The target was a phage Cro-like repressor from Lactobacillus hokkaidonensis JCM, with the sequence: MNVEITKKSINIRYIKQLREKNHLSQTQVSKLIGLTSPDKYNRRENGDFNFQATELQALSQLFNVKMENFFF

The starting binder was a nanobody (VHH) of 120 residues: ELQLVESGGGLVQAGGSLTVSCAASGRTSSIIYMGWSRQAPGKERELVAGIFSDGSISYADTVKGRFTISRDNAKNTLYLQMNSLKPEDTAMYYCAAVRLNSGGESVFYWGQGTQVTVSG

Predicted starting complex, target first:
């Protein structure tokens, strides 16, 4: 039994657009959201790994965007 | 507790210059980032400039080449020198700081803001 709950739930393109508009590198954002390396951020922005709730909360504060706006 | 107090805002003519400051006090030893955001009337708050603990700096496209961010680590004071000011730079300017807690999570701190008004 599998329930597909979160298909395309995080708008990664929007997060990338926010980062690029603000001229922040992946390294810089990784530090701001508490990730230990830019490789971890890269995997999130490439869709290989999901952003975690606390990371989205940090992005919400950084970019002044409500949490719900990070989802489709 | 980390506190941020902005100062230096005011009224300035288009084409003029102004420097705003942000003094950090309290728990300052684990700050990894200090920066400026601004909120114009009827608009959402946007990032303006930031400086990281490794010395790297970021600027929004709209201010690049006109604004200079700097930090005096001995005084824990952040500066934003704004040159070639335009009416669209009119906004409340907020200082922000980020610390990492013992669990490695980011904690954001914001000041009350300082008003910059650019008249034509």
């Amino acid at each position: 039994m599998n329930v597909e709950i979160t298909k395309k739930s995080i708008n990664i393109r929007y997060i990338k657009q926010l980062r690029e508009k603000n001229h922040l590198s992946q390294t810089q954002v990784s530090k701001l959201i508490g990730l230990t390396s830019p490789d971890k951020y890269n995997r999130r922005e490439n869709g290989d790994f999901n952003f975690q709730a606390t990371e989205l909360q940090a992005l919400s504060q950084l970019f002044n965007v409500k949490m719900e706006n990070f989802f489709f | 507790e980390l506190q941020l107090v902005e100062s230096g805002g005011g009224l300035v003519q288009a084409g003029g210059s102004l420097t705003v400051s942000c003094a950090a006090s309290g728990r300052t030893s684990s700050i990894i980032y200090m920066g400026w955001s601004r909120q114009a009337p009827g608009k959402e708050r946007e990032l303006v400039a930031g400086i990281f603990s490794d010395g790297s700096i970021s600027y929004a496209d709209t201010v690049k080449g006109r604004f200079t961010i700097s930090r005096d680590n001995a005084k824990n004071t952040l500066y934003l020198q704004m040159n070639s000011l335009k009416p669209e730079d009119t906004a409340m300017y907020y200082c922000a700081a980020v610390r990492l807690n013992s669990g490695g999570e980011s904690v954001f701190y914001w000041g009350q803001g300082t008003q910059v008004t650019v008249s034509g």

The site combined a nonpolar patch, including target Leu24, Leu32, Ala58, Leu62 and Phe63, with polar residues such as Asn22, His23, Gln28 and Lys31. Binder Tyr33 in CDR1, Phe52 in CDR2 and Val98 in CDR3 converged on target Leu32, while binder Asp54 and Ser56 paired with target Lys31 and Gln28, respectively. From the nanobody's framework, Leu47 lay against target Asn22, Leu62 and Phe63, and Arg45 against target Asn64. Numbering is sequential along each chain and follows no antibody convention.

All structures and changes in binding described here were computed, not measured. Every mutation was made in the binder, and each variant was compared with the reference, the best design up to that point.

Phe108Leu left the nanobody a weaker predicted binder than the starting design. In CDR3, the phenyl ring had rested against Ala58, Gln61 and Leu62 on a target helix, whereas the leucine variant could not be placed reliably. Leucine is also nonpolar but is smaller and lacks a flat face, so it may have covered that surface less well.

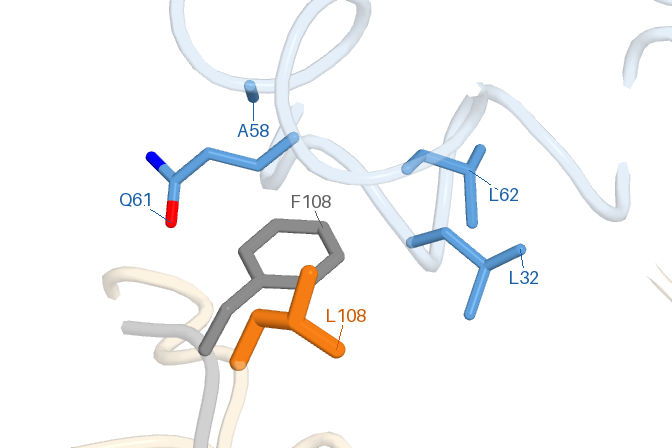
Phe108Leu beside target Leu32, Ala58, Gln61 and Leu62, with the old side chain in gray, the new one in orange and target residues in blue. These views use one predicted model apiece and draw its polar contacts as dashes; the text goes by what most predictions agree on, which may be fewer bonds.

Tyr33Ile was modeled next, and it appeared to impair binding severely. The CDR1 tyrosine had leaned on target Leu32, and with isoleucine no dependable arrangement of the complex emerged. A short side chain branched near the backbone plausibly could not reach as far as the ring.

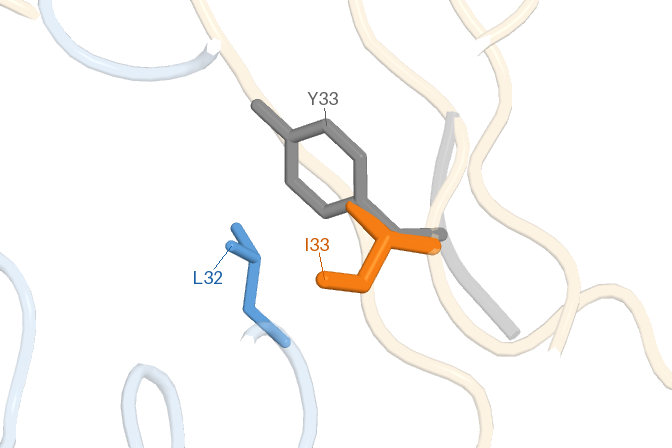
Tyr33Ile, shown with target Leu32.

The variant with Phe52Thr was predicted to bind more weakly than the reference. Binder Phe52 had spanned target Leu24, Gln28 and Leu32, but threonine reached only Gln28. Nearby, binder Ser56 still touched Gln28 but lost its hydrogen bond to it. The ring therefore seemed both to cover the leucines and to help seat the rest of CDR2.

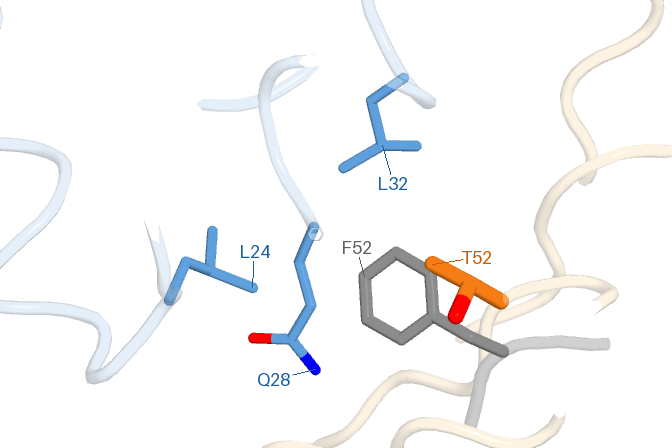
Phe52Thr among target Leu24, Gln28 and Leu32.

Ile32Phe left predicted binding about the same and was not kept. The CDR1 isoleucine had touched target Lys31. Phenylalanine extended to target Leu32 as well, and binder Ser106 gained a hydrogen bond to the backbone of Lys31. These added contacts brought no evident benefit, a reminder that a fuller interface need not be a better one.

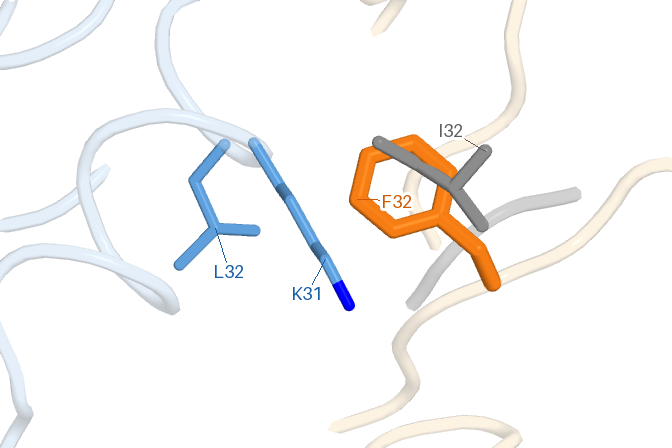
Ile32Phe next to target Lys31 and Leu32.

When Tyr33Thr was modeled, it appeared to weaken binding. The tyrosine's contact with target Leu32 gave way to an uncertain binding geometry. Threonine retains a hydroxyl group but holds it close to the backbone, and it probably could not replace the reach and surface of an aromatic ring.

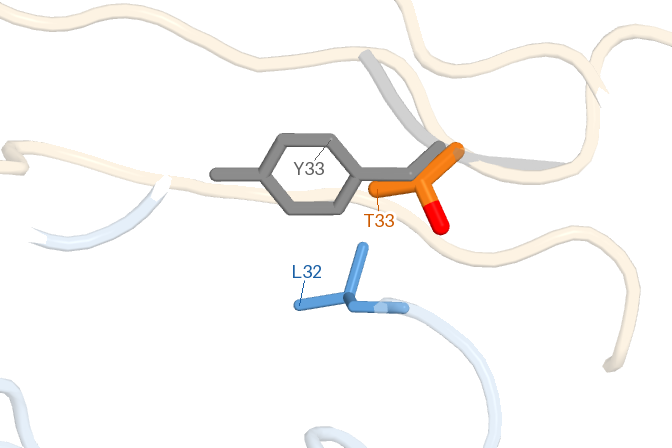
Tyr33Thr alongside target Leu32.

The binder carrying Val98Tyr ranked below the reference in predicted binding. Valine in CDR3 had been one of the side chains gathered around target Leu32, and the tyrosine variant had no well-defined placement. With binder Tyr33 and Phe52 on the same leucine, there may have been too little room for another ring.

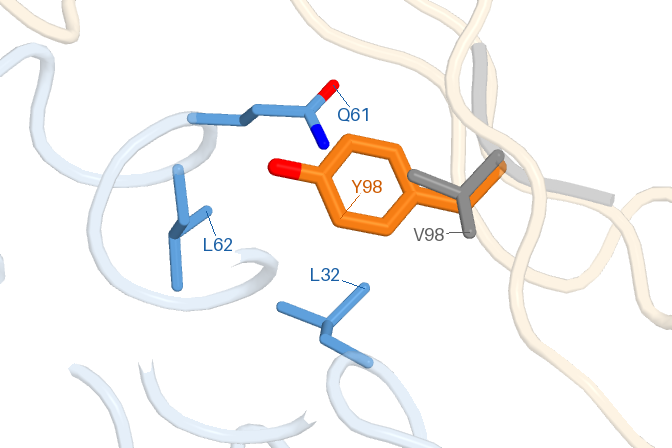
Val98Tyr with target Leu32, Gln61 and Leu62.

Phe52Ser made the nanobody a far weaker binder in the prediction. The ring that had covered target Leu24, Gln28 and Leu32 was gone, and the complex could no longer be modeled with confidence. Serine fared worse than threonine had, consistent with a cost that grew as nonpolar surface was removed.

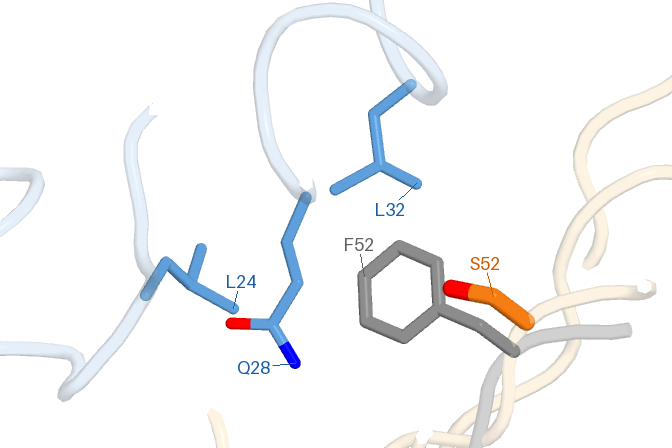
Phe52Ser near target Leu24, Gln28 and Leu32.

Modeling Asp54Gln suggested a large loss of binding. The CDR2 aspartate had formed a salt bridge with target Lys31, while the glutamine variant found no trustworthy position on the target. Glutamine can form hydrogen bonds but is neutral and longer, so the missing charge was a likely cause, perhaps together with the altered reach.

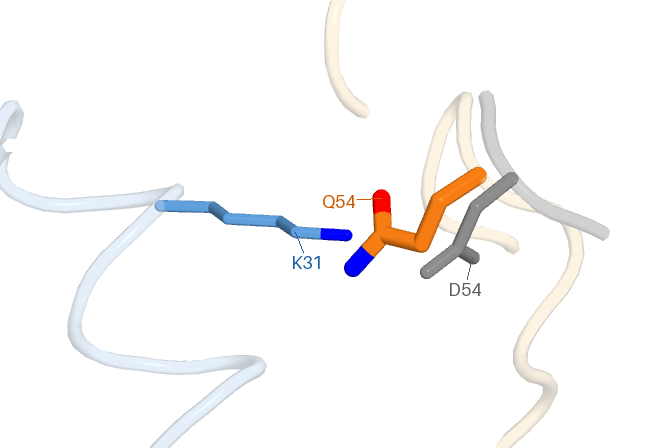
Asp54Gln and target Lys31, with the variant superimposed on the pose of the reference.

With Tyr33Leu, the binder was computed to be weaker than the reference. The modeled complex was too uncertain to show whether leucine took over the tyrosine's contact with target Leu32. Isoleucine, threonine and leucine had all fallen short, suggesting that nonpolar character alone could not stand in for tyrosine. The contacts did not explain why isoleucine cost the most.

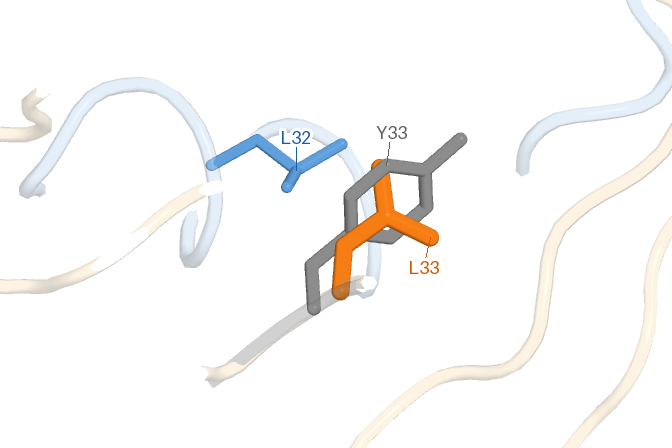
Tyr33Leu beside target Leu32.

Asp54Lys/Phe108Ser left a much weaker predicted binder, whose position on the target was unresolved. One mutation put a positive charge where aspartate had paired with target Lys31, and the other removed the ring from target Ala58, Gln61 and Leu62. Charge repulsion and lost packing were both plausible, but their shares could not be separated.

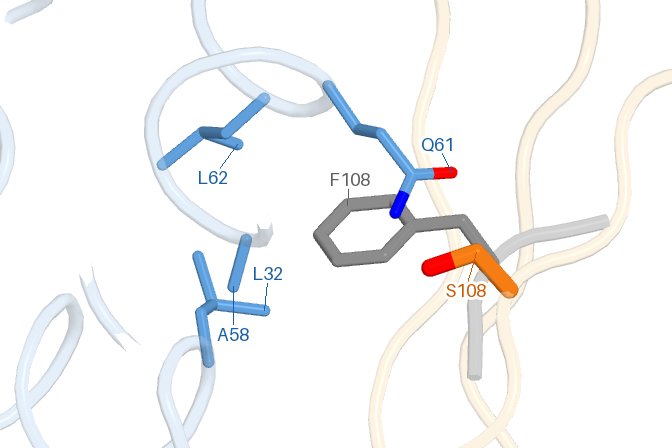
Phe108Ser with target Leu32, Ala58, Gln61 and Leu62, the variant overlaid on the pose of the reference.

The next mutation modeled was Leu100Ile, and it appeared to enhance binding. Either side chain at this CDR3 position only grazed target Lys31 and Gly34, but binder Ile32 now reached target Leu32. Moving the branch closer to the backbone may have adjusted how the loops sat together, although the residue's own contacts did not account for the gain. This variant replaced the starting design as the reference.

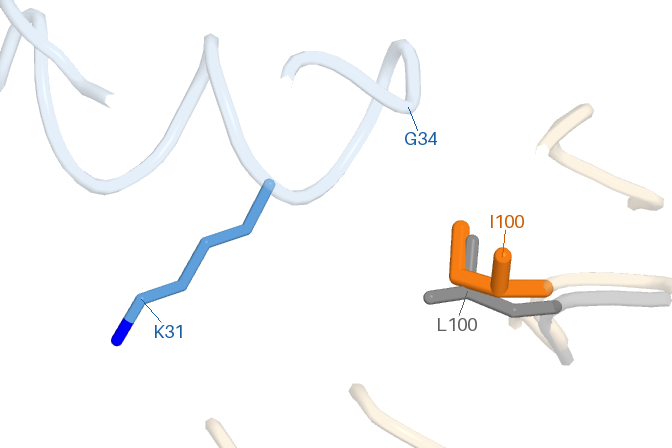
Leu100Ile near target Lys31 and Gly34.

The variant adding Ser53Asp was a stronger predicted binder than the reference. Serine at this CDR2 position had made no consistent contact with the target, whereas aspartate formed a salt bridge with target Lys31, already the partner of binder Asp54. Adjacent carboxylates probably suited the long, flexible lysine by offering it negative charge from more than one direction. The mutation was carried forward with Leu100Ile.

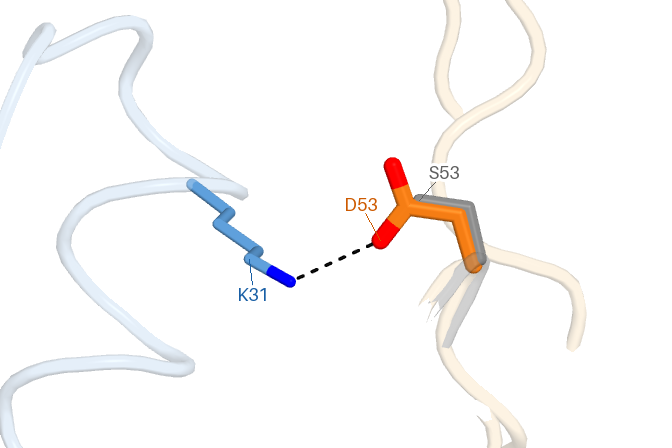
Ser53Asp, shown with target Lys31.

Ser58Asn left the nanobody an about equally good binder by prediction, and the reference stood. The CDR2 serine had only skimmed target Asn22, His23 and Leu24. Asparagine made a hydrogen bond to the backbone of Asn22 and settled against Leu24. An amide must shed water to make such contacts, which may have offset their value.

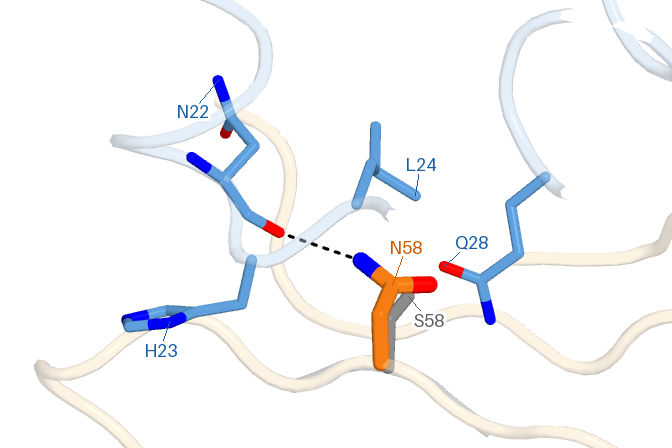
Ser58Asn among target Asn22, His23, Leu24 and Gln28.

In the model, Ile100Met/Ser106Phe appeared to impair binding greatly. Binder Ile100 had sat at the margin by target Lys31 and Gly34, while binder Ser106 had hydrogen-bonded to the backbone of target Leu32 and touched Ile33. No reliable complex was obtained after these CDR3 changes. Phenylalanine lacks the hydroxyl and might have crowded the target backbone, but the methionine could also have contributed.

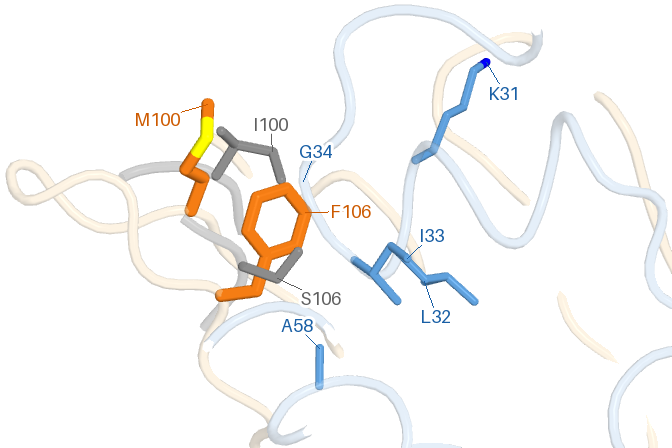
Ile100Met/Ser106Phe with target Lys31, Leu32, Ile33, Gly34 and Ala58.

The binder with Ile57Thr/Tyr59Trp surpassed the reference in predicted binding. Both original CDR2 residues had made only glancing contact. Now the backbone of Thr57 hydrogen-bonded to target Gln28, and Trp59 lay against target His23 while its backbone bonded to those of Asn22 and His23.

Elsewhere, binder Ser58 met target Leu24, binder Arg45 gained a backbone hydrogen bond to target Asn64, and binder Asp61 paired backbone to backbone with target Lys21. Asp61 no longer packed against target His23, nor binder Ser106 against target Ile33. The new main-chain bonds suggested a closer fit along this edge of the nanobody, though neither mutation could be credited alone. Both passed into the new reference.

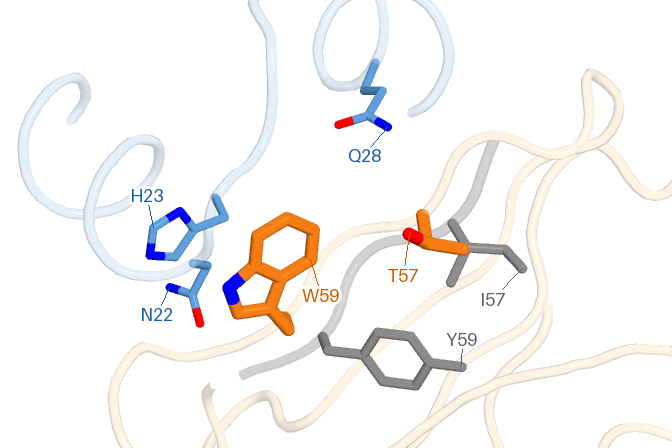
Ile57Thr/Tyr59Trp beside target Asn22, His23 and Gln28.

Phe52Tyr left the binder far weaker in the calculation. The ring still met target Gln28 and Leu32 but lost Leu24, as did binder Ser58. The salt bridge from binder Asp54 to target Lys31 became a simple packing contact, and binder Arg45 lost its backbone hydrogen bond to target Asn64. Binder Asp61 and Ser106 resumed their packing against target His23 and Ile33. The added hydroxyl probably fitted poorly by the nonpolar patch and displaced the surrounding interface.

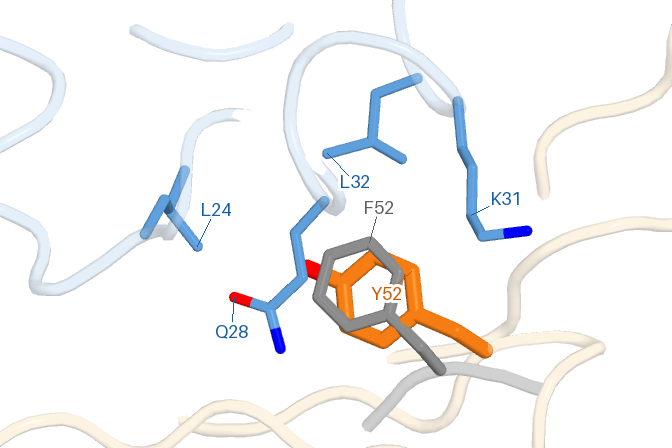
Phe52Tyr among target Leu24, Gln28, Lys31 and Leu32.

Ser58Asn was modeled again, now between Thr57 and Trp59, and it appeared to leave binding essentially unaffected. Asparagine kept the serine's contact with target Leu24 and added a hydrogen bond to the backbone of target Asn22. Binder Arg45 and Trp110 gained hydrogen bonds to target Asn64 and Gln61, respectively, while binder Leu47 parted from target Phe63. Gains and losses may have balanced, and serine was retained.

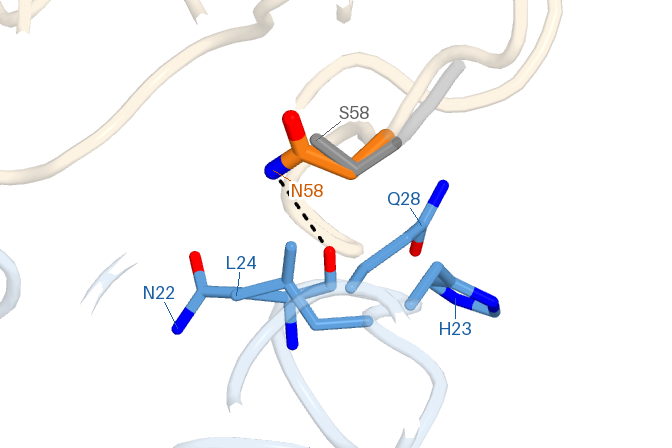
Ser58Asn alongside target Asn22, His23, Leu24 and Gln28.

The variant with Gly104Val was expected to bind less well than the reference. Glycine and valine alike merely brushed target Gly34, so the contacts offered no explanation. Glycine allows backbone conformations that valine disfavors, and CDR3 may have relied on that freedom.

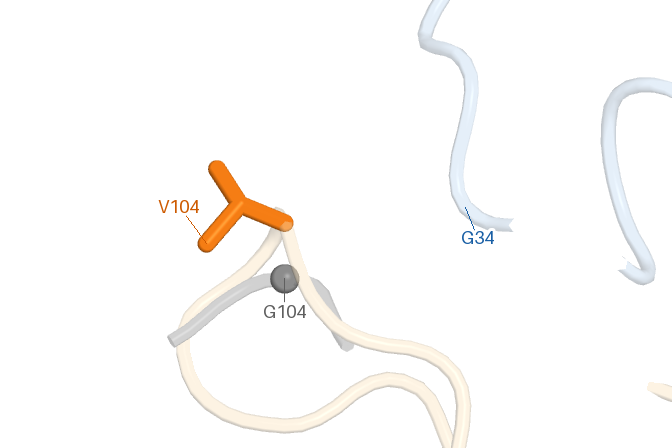
Gly104Val next to target Gly34.

Trp59Asn produced a weaker predicted binder. Tryptophan had rested on target His23 and shared main-chain hydrogen bonds with Asn22 and His23, but asparagine scarcely reached either. Binder Asp61 shifted its packing from target Lys21 to His23, and binder Leu47 lost target Phe63. Since asparagine has the same backbone groups, the large ring had probably helped hold them in place.

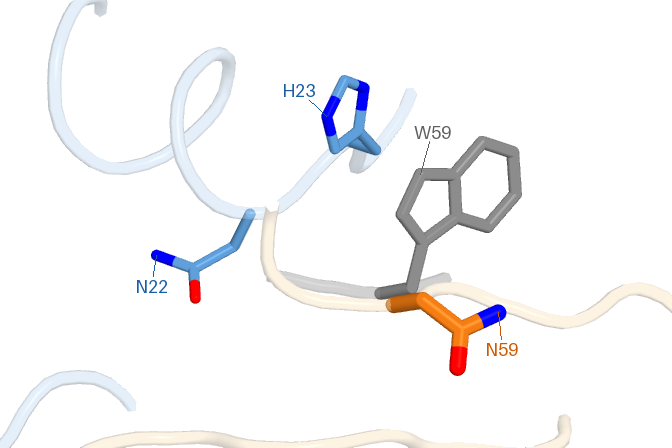
Trp59Asn with target Asn22 and His23.

The best design overall carried Ser53Asp/Ile57Thr/Tyr59Trp/Leu100Ile and was predicted to bind far better than the start, through a confidently modeled interface. Its sequence was: ELQLVESGGGLVQAGGSLTVSCAASGRTSSIIYMGWSRQAPGKERELVAGIFDDGSTSWADTVKGRFTISRDNAKNTLYLQMNSLKPEDTAMYYCAAVRINSGGESVFYWGQGTQVTVSG

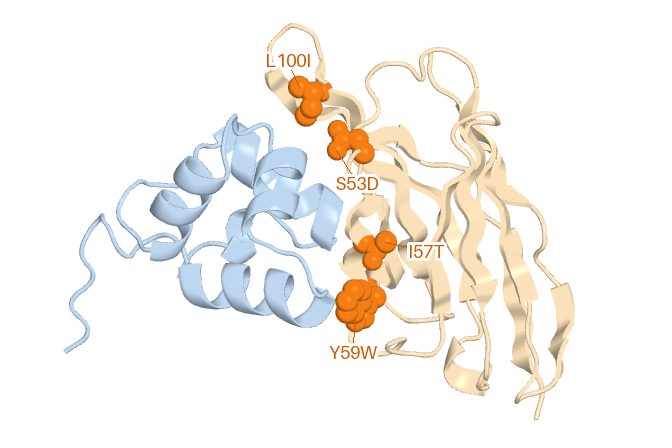
The whole final complex, with the target in pale blue, the binder in pale orange and the side chains of Ser53Asp/Ile57Thr/Tyr59Trp/Leu100Ile as orange spheres.

The predictions favored a binder that covered the target's nonpolar patch with closely matched shapes: Tyr33 and a compact Val98 on target Leu32, Phe52 across target Leu24, Gln28 and Leu32, and Phe108 against target Ala58, Gln61 and Leu62. Around that core, they favored aspartates at binder positions 53 and 54 facing target Lys31, and Thr57 together with a large aromatic residue at 59, with backbone hydrogen bonds to target Gln28, Asn22 and His23. In CDR3, isoleucine was preferred to leucine at 100 and glycine to valine at 104. The small, hydrogen-bonding Ser106 seemed worth keeping, although it was never changed alone.

The same predictions argued against replacing the binder's rings at 33, 52, 59 or 108 with smaller side chains, putting a ring at 98, or removing the negative charge at 54. Position 52 did not tolerate even an added hydroxyl. Larger residues at 32 and 58 added contacts without predicted benefit, so this target appeared to reward matched shape, complementary charge and backbone pairing more than added contact as such.